# Editing a nanobody against a BON domain surface

The nanobody covered one side of a helix on its target, a BON domain-containing protein from Streptomyces atratus, along with the neighbouring loops and strand. This surface mixed small or nonpolar side chains with acidic ones and exposed backbone.

Target sequence: MHRSALLNAPIRDDAGIREEIESRILAEHFPSARNTIEVTVRNGVVNVSGRIAEADVPRLLAAVEAIDDVTEVVDHLNTVTG

Starting nanobody (VHH): QVQLQESGGGLVQAGGSLRLSCKASGIPSKIYSTTWYRQAPGKERELVALIGLKRGGRTVDSVKGRFTISRDNVQNTVYLEMNNLKPEDTAVYYCNAFDLDYNDTYWGQGTQVTVSS

Predicted starting complex, target first:
């Protein structure tokens, strides 16, 4: 246990953030892109890369940055039209 | 209810500059993600730039180096600074805000940018 328990606070390490992105955000809300997106997390900085439909970019990035323990999002996504 | 108001469009000569504003009202303090789109006559709406609370602005390759997106959290306003404008930038520019708390998106009415050659 690396932190004091807070009401409803999630685990704040990098692995917990990555799992939330991959297991909740990508799997539940972006199923067509989950196998083409790569996520790395270091010190609360999330790097997202890979292929995604351009129309999905704003919603994906907003969902990732809404995670409380995320401090910065770095966007290396490649968009596909059509 | 969230309302977005774009402003700052107009007619400008090629090489000129404009600053578009997207002001949000009806949200107490901030918008999680804001995106600028544009739509030229006969074309589909295309993404131009986006900015979030925890990331810098991102612009598409066609406007990289010429457009800059920024935000003012006190005024609840997102700006699109457009420099070295070209005729192909002519379009109606829309701002869109994503409110993650309600899983909703909001659109402004658009502002016309016309770049003469």
């Amino acid at each position: 246990m690396h932190r004091s328990a807070l009401l409803n606070a999630p685990i704040r390490d990098d692995a917990g953030i990555r799992e939330e992105i991959e297991s909740r955000i990508l799997a539940e809300h972006f199923p067509s892109a989950r196998n083409t997106i790569e996520v790395t997390v270091r010190n609360g900085v999330v790097n997202v890369s890979g292929r995604i439909a351009e129309a999905d970019v704003p919603r994906l990035l907003a969902a990732v940055e809404a995670i409380d323990d995320v401090t910065e999002v770095v966007d290396h996504l490649n968009t596909v039209t059509g | 209810q969230v309302q977005l108001q774009e402003s700052g469009g107009g007619l400008v000569q090629a090489g000129g500059s404009l600053r578009l504003s997207c002001k949000a009202s009806g949200i107490p303090s901030k918008i999680y993600s804001t995106t600028w789109y544009r739509q030229a006559p006969g074309k589909e709406r295309e993404l131009v730039a986006l900015i979030g609370l925890k990331r810098g602005g991102r612009t598409v390759d066609s406007v990289k180096g010429r457009f800059t997106i920024s935000r003012d959290n006190v005024q609840n306003t997102v700006y699109l600074e457009m420099n070295n404008l070209k005729p192909e930038d002519t379009a109606v520019y829309y701002c869109n805000a994503f409110d993650l708390d309600y899983n909703d998106t909001y659109w402004g009415q658009g502002t016309q940018v016309t770049v003469s050659s």

Residues are numbered sequentially along each chain, without an antibody numbering scheme. All structures and binding outcomes here were computed predictions, with nothing measured.

At the start, the binder's CDR2 loop lay against target E65 and the strand bearing V73 and D75. CDR3 covered the target helix at R59, A62, A63 and A66, while framework residue L47 rested on target E54 and P58. Each candidate was made from, and compared with, the best design so far, called the working design.

## S33N

With S33N in CDR1, predicted affinity was about unchanged. Serine had only grazed target P58, A62 and E65, whereas the longer asparagine hydrogen-bonded to the P58 backbone and packed against A62. The added contacts brought no clear benefit, and the edit was set aside.

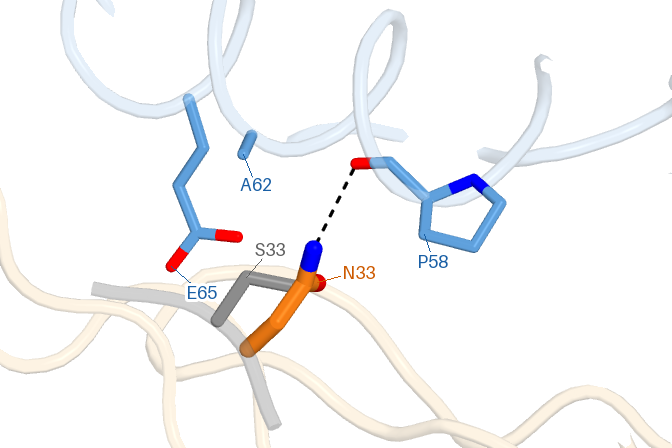
S33N beside target P58, A62 and E65, with the old side chain gray, the new one orange and target residues blue. Each close-up shows one of several predicted models, with close polar atoms joined by dashes; some don't hold up in repeat predictions, and the text doesn't count them.

## R58Y

The CDR2 edit R58Y ranked worse. Arginine had formed a salt bridge with target D75 and a hydrogen bond to the backbone of target L77. The tyrosine candidate had no reliable pose, so its contacts were unknown, but losing a positive charge beside D75 was a plausible cause.

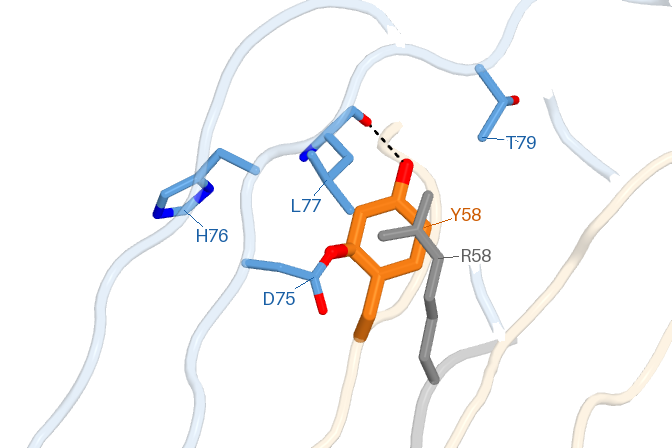
R58Y near target D75, H76, L77 and T79.

## K54H and F98W

Pairing K54H in CDR2 with F98W in CDR3 was predicted to weaken binding. Lysine had donated hydrogen bonds to the target backbone at E65, I67 and V70, and phenylalanine had lain against target R59 and A62. Histidine lacks lysine's reach and tryptophan needs more room, but without a confident model neither edit could be singled out.

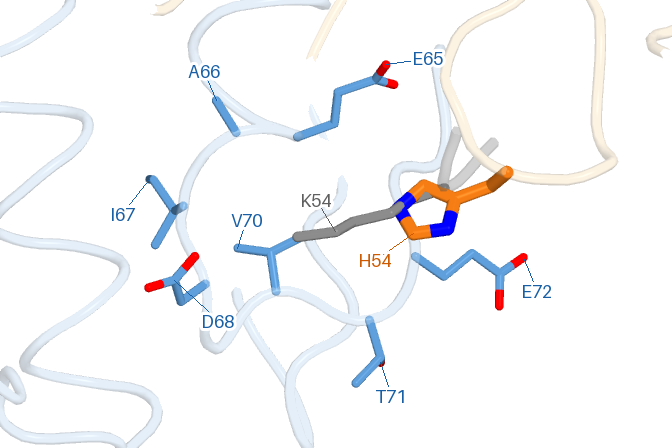
K54H overlaid on the working design's pose, near target E65, I67 and V70.

## Y32K, K54V and R55E

Predicted affinity fell with Y32K in CDR1 plus K54V and R55E in CDR2. The binder's Y32 had hardly reached target E65, but R55 had formed a salt bridge with it. Glutamate could have brought repulsion there, and valine could not supply the side-chain hydrogen bonds of K54. These remained inferences, since the complex was not modelled reliably.

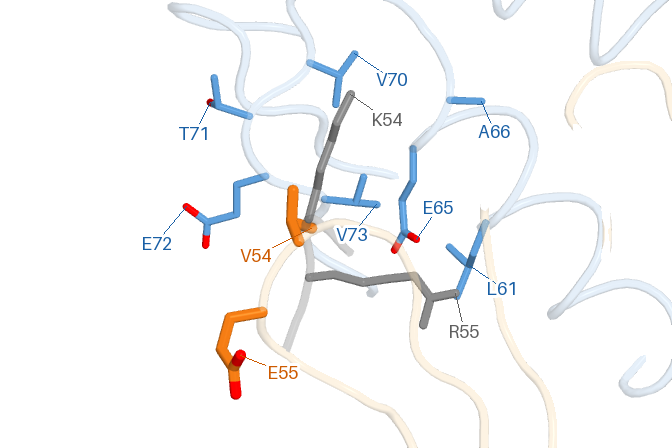
K54V and R55E near target L61, E65, V70 and V73.

## T35L

T35L in CDR1 made the modelled interaction weaker. Threonine had only brushed target P58, and the leucine candidate could not be placed with confidence. A larger side chain may have crowded the site, though so faint an original contact explained little.

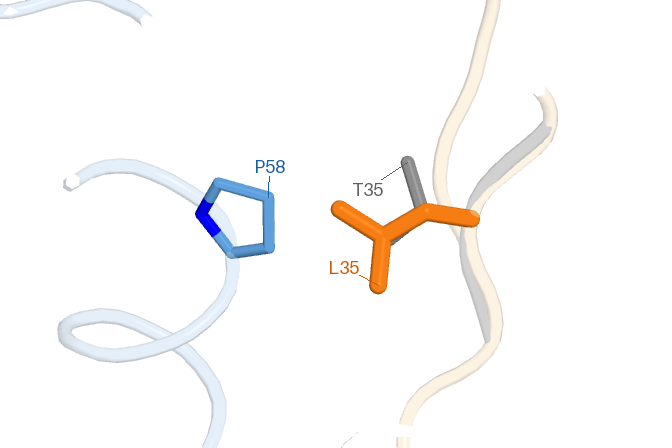
T35L overlaid on the working design's pose, beside target P58.

## G57I, R58K and F98Y

With G57I and R58K in CDR2 and F98Y in CDR3, predicted affinity rose sharply. Lysine preserved the salt bridge to target D75 and added packing on V57, although the bond to the L77 backbone was lost. Tyrosine extended the ring's coverage from target R59 and A62 to P58. Isoleucine, like the glycine before it, made no steady contact.

The pose also shifted. Binder L47 traded target P58 for V57 and gained a backbone hydrogen bond to target E54, while binder L53 reached A62. Binder K54 lost its bonds to the target backbone at I67 and V73. The gain could not be assigned to one edit, and all three entered the working design.

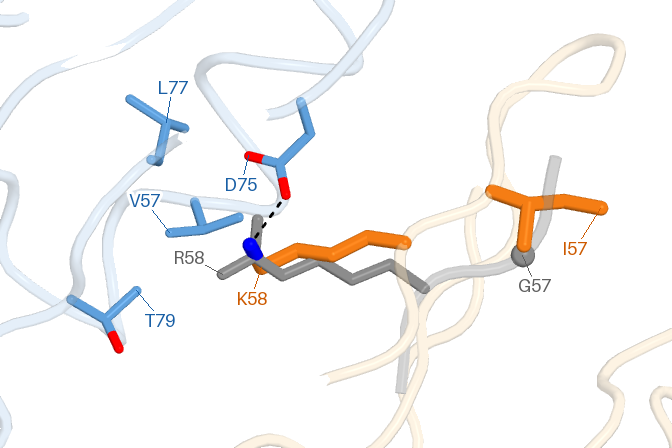
R58K and G57I near target V57, D75, L77 and T79.

## Y98G

Y98G in CDR3 ranked far worse. Glycine removed the ring that had covered target P58, R59 and A62, and no trustworthy pose remained. That broad contact with the helix appeared to be an important support.

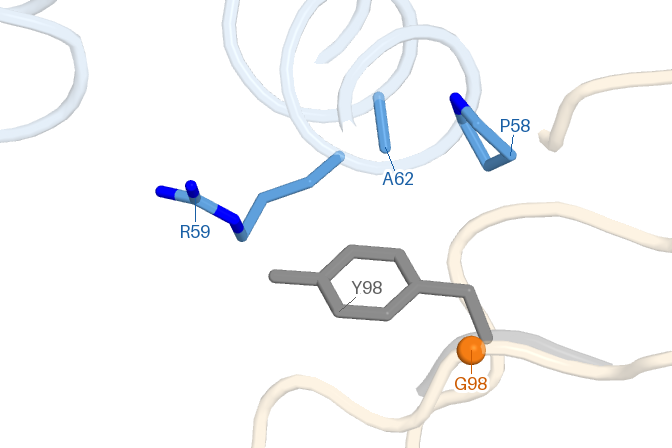
Y98G overlaid on the working design's pose, beside target P58, R59 and A62.

## K58F and Y98F

The modelled interaction became much weaker with K58F and Y98F, leaving no dependable structure. The first edit removed the charge paired with target D75, and the second took the hydroxyl off the ring on the target helix. The starting design had accommodated F98, which made the lost charge a reasonable suspect, though both edits could have contributed.

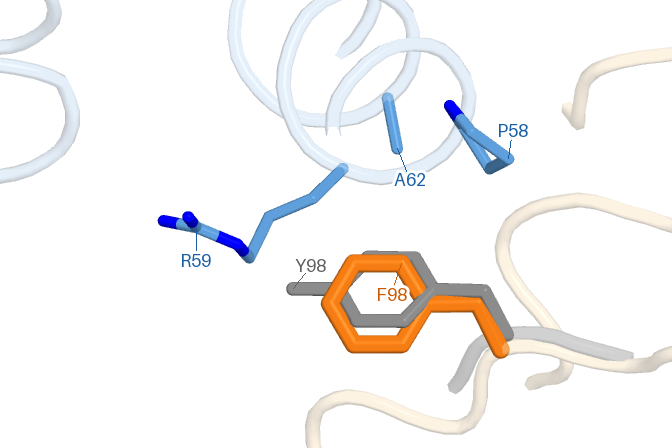
Y98F overlaid on the working design's pose, beside target P58, R59 and A62.

## L50V, G52D and Y98V

Combining L50V and G52D in CDR2 with Y98V lowered predicted affinity greatly. Leucine had packed on target P58 and L61, and glycine had sat just within reach of E65. The valines probably covered less of the helix, and aspartate risked repelling E65, but the pose was too uncertain to separate these effects.

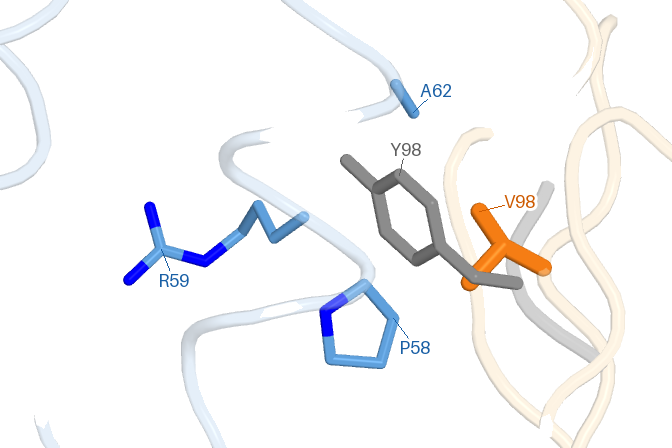
Y98V overlaid on the working design's pose, beside target P58, R59 and A62.

## G56S and K58Y

The CDR2 pair G56S and K58Y ranked far worse. Where glycine had made no steady contact, serine hydrogen-bonded to target E65 and packed on V73. Tyrosine still lay against target V57 and D75 and added a hydrogen bond to T79, but the salt bridge was gone. Elsewhere, binder L47 and L53 lost packing, while Y32 and K54 gained contacts. As with R58Y, the result suggested that a ring was a poor substitute for the charge.

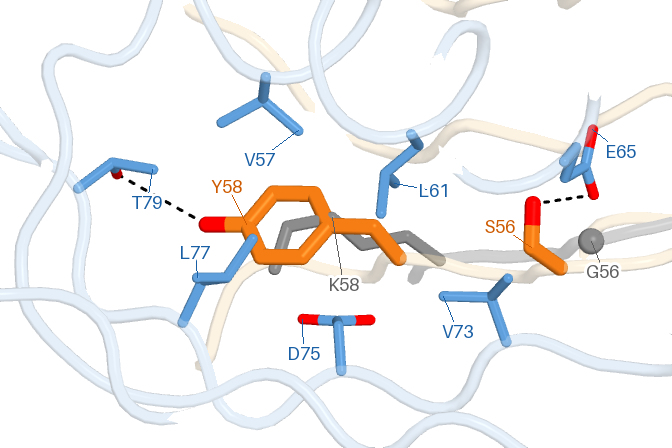
K58Y and G56S near target V57, E65, V73, D75 and T79.

## K54R and G56D

Predicted affinity was much lower with K54R and G56D in CDR2, and no confident pose emerged. Lysine had packed on target E65 and bonded to it through the backbone. Arginine kept the charge in a bulkier form, while aspartate replaced a glycine with an acid near E65. Either poor fit or repulsion could have been responsible.

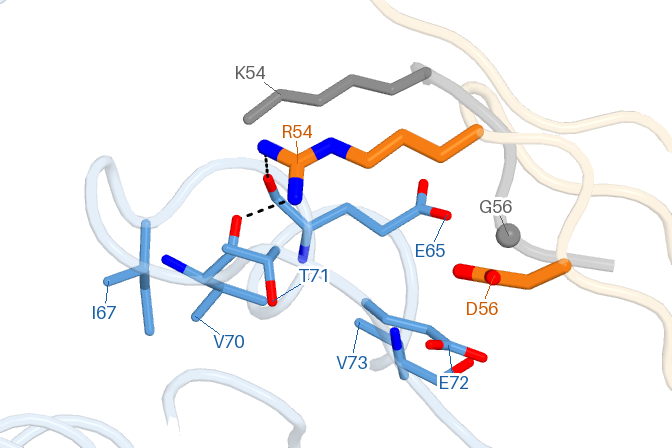
K54R and G56D near target E65, I67, V70 and V73.

## Y98L

Y98L was predicted to weaken binding severely. Tyrosine's contacts with target P58, R59 and A62 had no reliably modelled replacement. Leucine is nonpolar but branched, so hydrophobicity without a flat ring seemed insufficient here.

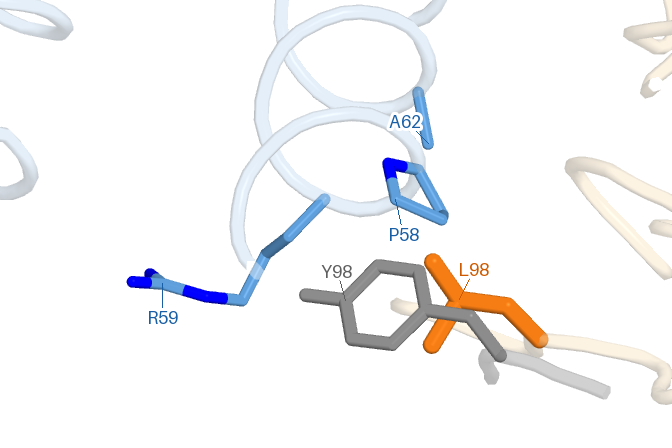
Y98L beside target P58, R59 and A62.

## Y98N

Predicted affinity also fell steeply with Y98N, whose placement was uncertain. The small polar amide presumably could not cover target P58, R59 and A62 as tyrosine had. Together with glycine and leucine, it pointed to a need for an aromatic side chain.

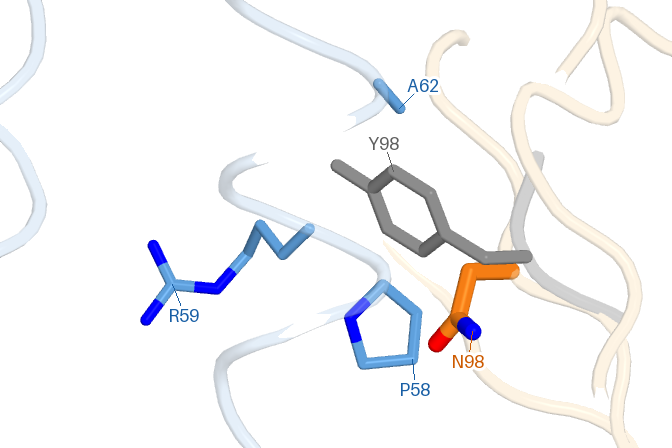
Y98N overlaid on the working design's pose, beside target P58, R59 and A62.

## S33N and G56T

S33N in CDR1 together with G56T in CDR2 ranked better, and both were carried forward. Asparagine replaced serine's glancing contacts with packing on target P58 and a hydrogen bond to its backbone. Unlike glycine, threonine hydrogen-bonded to target E65 and packed on L61 and V73, a good match for its hydroxyl and methyl groups. Binder K54 regained its bond to the I67 backbone and R55 formed a salt bridge with target E72, while L53 lost packing.

S33N alone had been neutral, which hinted at threonine as the contributor, but that comparison used a different working design.

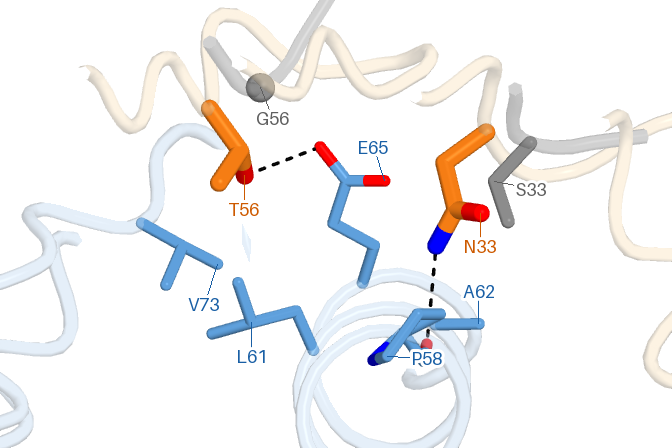
G56T and S33N near target P58, L61, A62, E65 and V73.

## L53K

The modelled interaction got stronger with L53K in CDR2, which joined the working design. Both leucine and lysine bonded to target E65 through their backbone, and binder R55 now did so too. Lysine made no salt bridge, so the gain may have come from a better-seated loop or general attraction to this acidic surface.

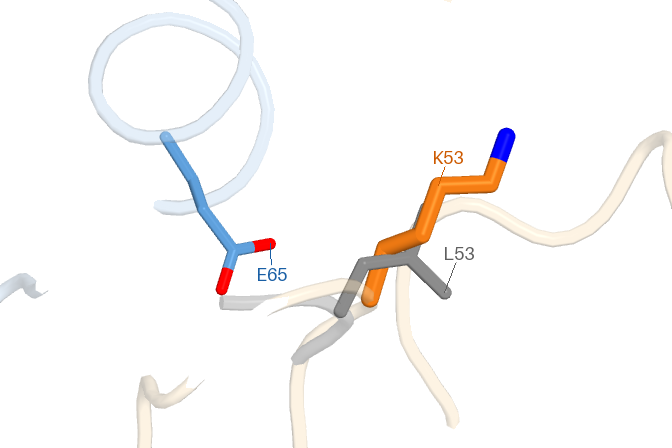
L53K beside target E65.

## I57H

I57H in CDR2 ranked worse. Isoleucine and histidine alike made only marginal contact with target V73 and D75, so the contacts did not explain the difference.

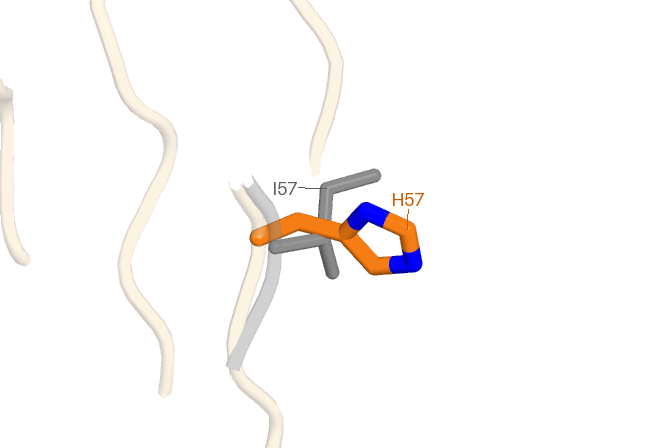
I57H, with no target residue close enough to be drawn.

## Y32D and R55G

Predicted affinity rose with Y32D in CDR1 and R55G in CDR2, and both were kept. Aspartate gave up tyrosine's packing on target A62 and only skimmed A62 and E65. Glycine retained the backbone hydrogen bond to E65 but lost arginine's salt bridge with E72, and binder T56 stopped packing on target L61. These losses did not account for the improvement. Glycine may have eased the loop's turn, but neither edit was tried alone.

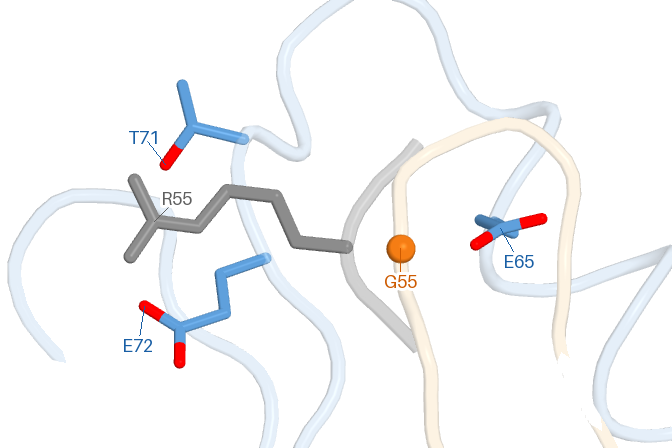
R55G near target E65, T71 and E72.

## N33T and K58H

N33T in CDR1 with K58H in CDR2 was predicted to weaken binding. Threonine packed on target P58 and A62 but lacked asparagine's hydrogen bond to the backbone. Histidine, usually uncharged, kept packing on V57 and D75 but replaced the salt bridge with a hydrogen bond and no longer bonded to the L77 backbone, as lysine by then did. Nearby packing rearranged, with binder Y98 leaving P58. Either edit could have been costly, and neither was kept.

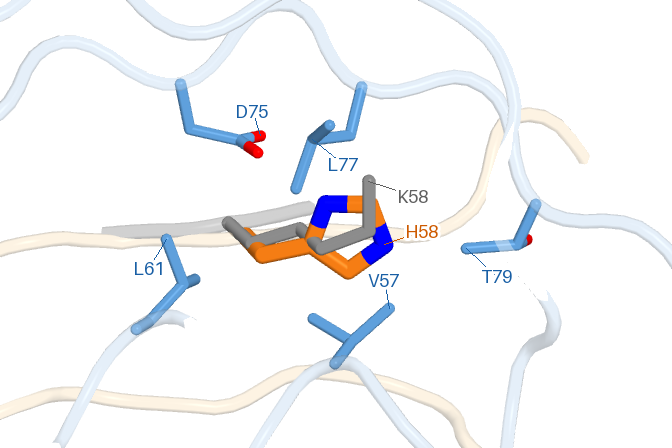
K58H near target V57, D75, L77 and T79.

## The final design and what this target favors

The best design carried Y32D, S33N, L53K, R55G, G56T, G57I, R58K and F98Y. It ranked far better than the start, and its interface was predicted with confidence.

Final nanobody: QVQLQESGGGLVQAGGSLRLSCKASGIPSKIDNTTWYRQAPGKERELVALIGKKGTIKTVDSVKGRFTISRDNVQNTVYLEMNNLKPEDTAVYYCNAYDLDYNDTYWGQGTQVTVSS

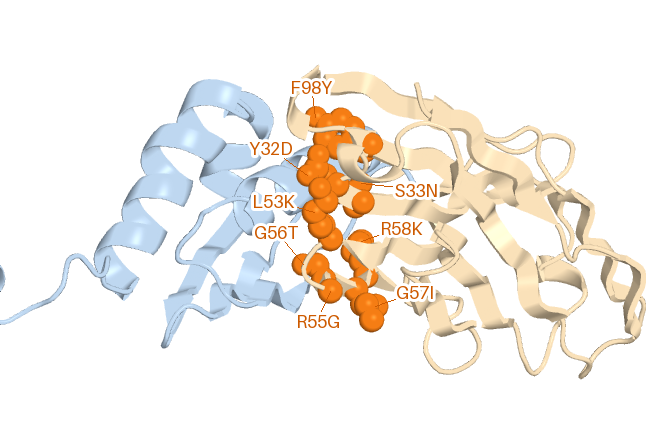
The final complex, with the target pale blue, the binder pale orange and side chains that differ from the start as orange spheres.

The predictions favored an aromatic ring at binder position 98, with tyrosine covering target P58, R59 and A62. Around it, binder L47, L50 and L100 supplied nonpolar packing along the helix, and N33 bonded to the P58 backbone. At binder position 58 they favored a long, positively charged side chain facing target D75, since every candidate with a ring there ranked worse.

Target E65 was the focus of CDR2, accepting backbone hydrogen bonds from binder positions 53 to 56. The favored arrangement had lysine at 53, another at 54 reaching the target backbone at E65, I67 and V70, and threonine at 56 bridging E65 and V73. The R55 side chain was dispensable, at least alongside Y32D.

The predictions argued against nonaromatic residues at binder position 98, leucine at 35 and histidine at 57. Replacing K54 or placing acids in CDR2 near target E65 also looked unfavorable, although those edits were only seen in combination with others.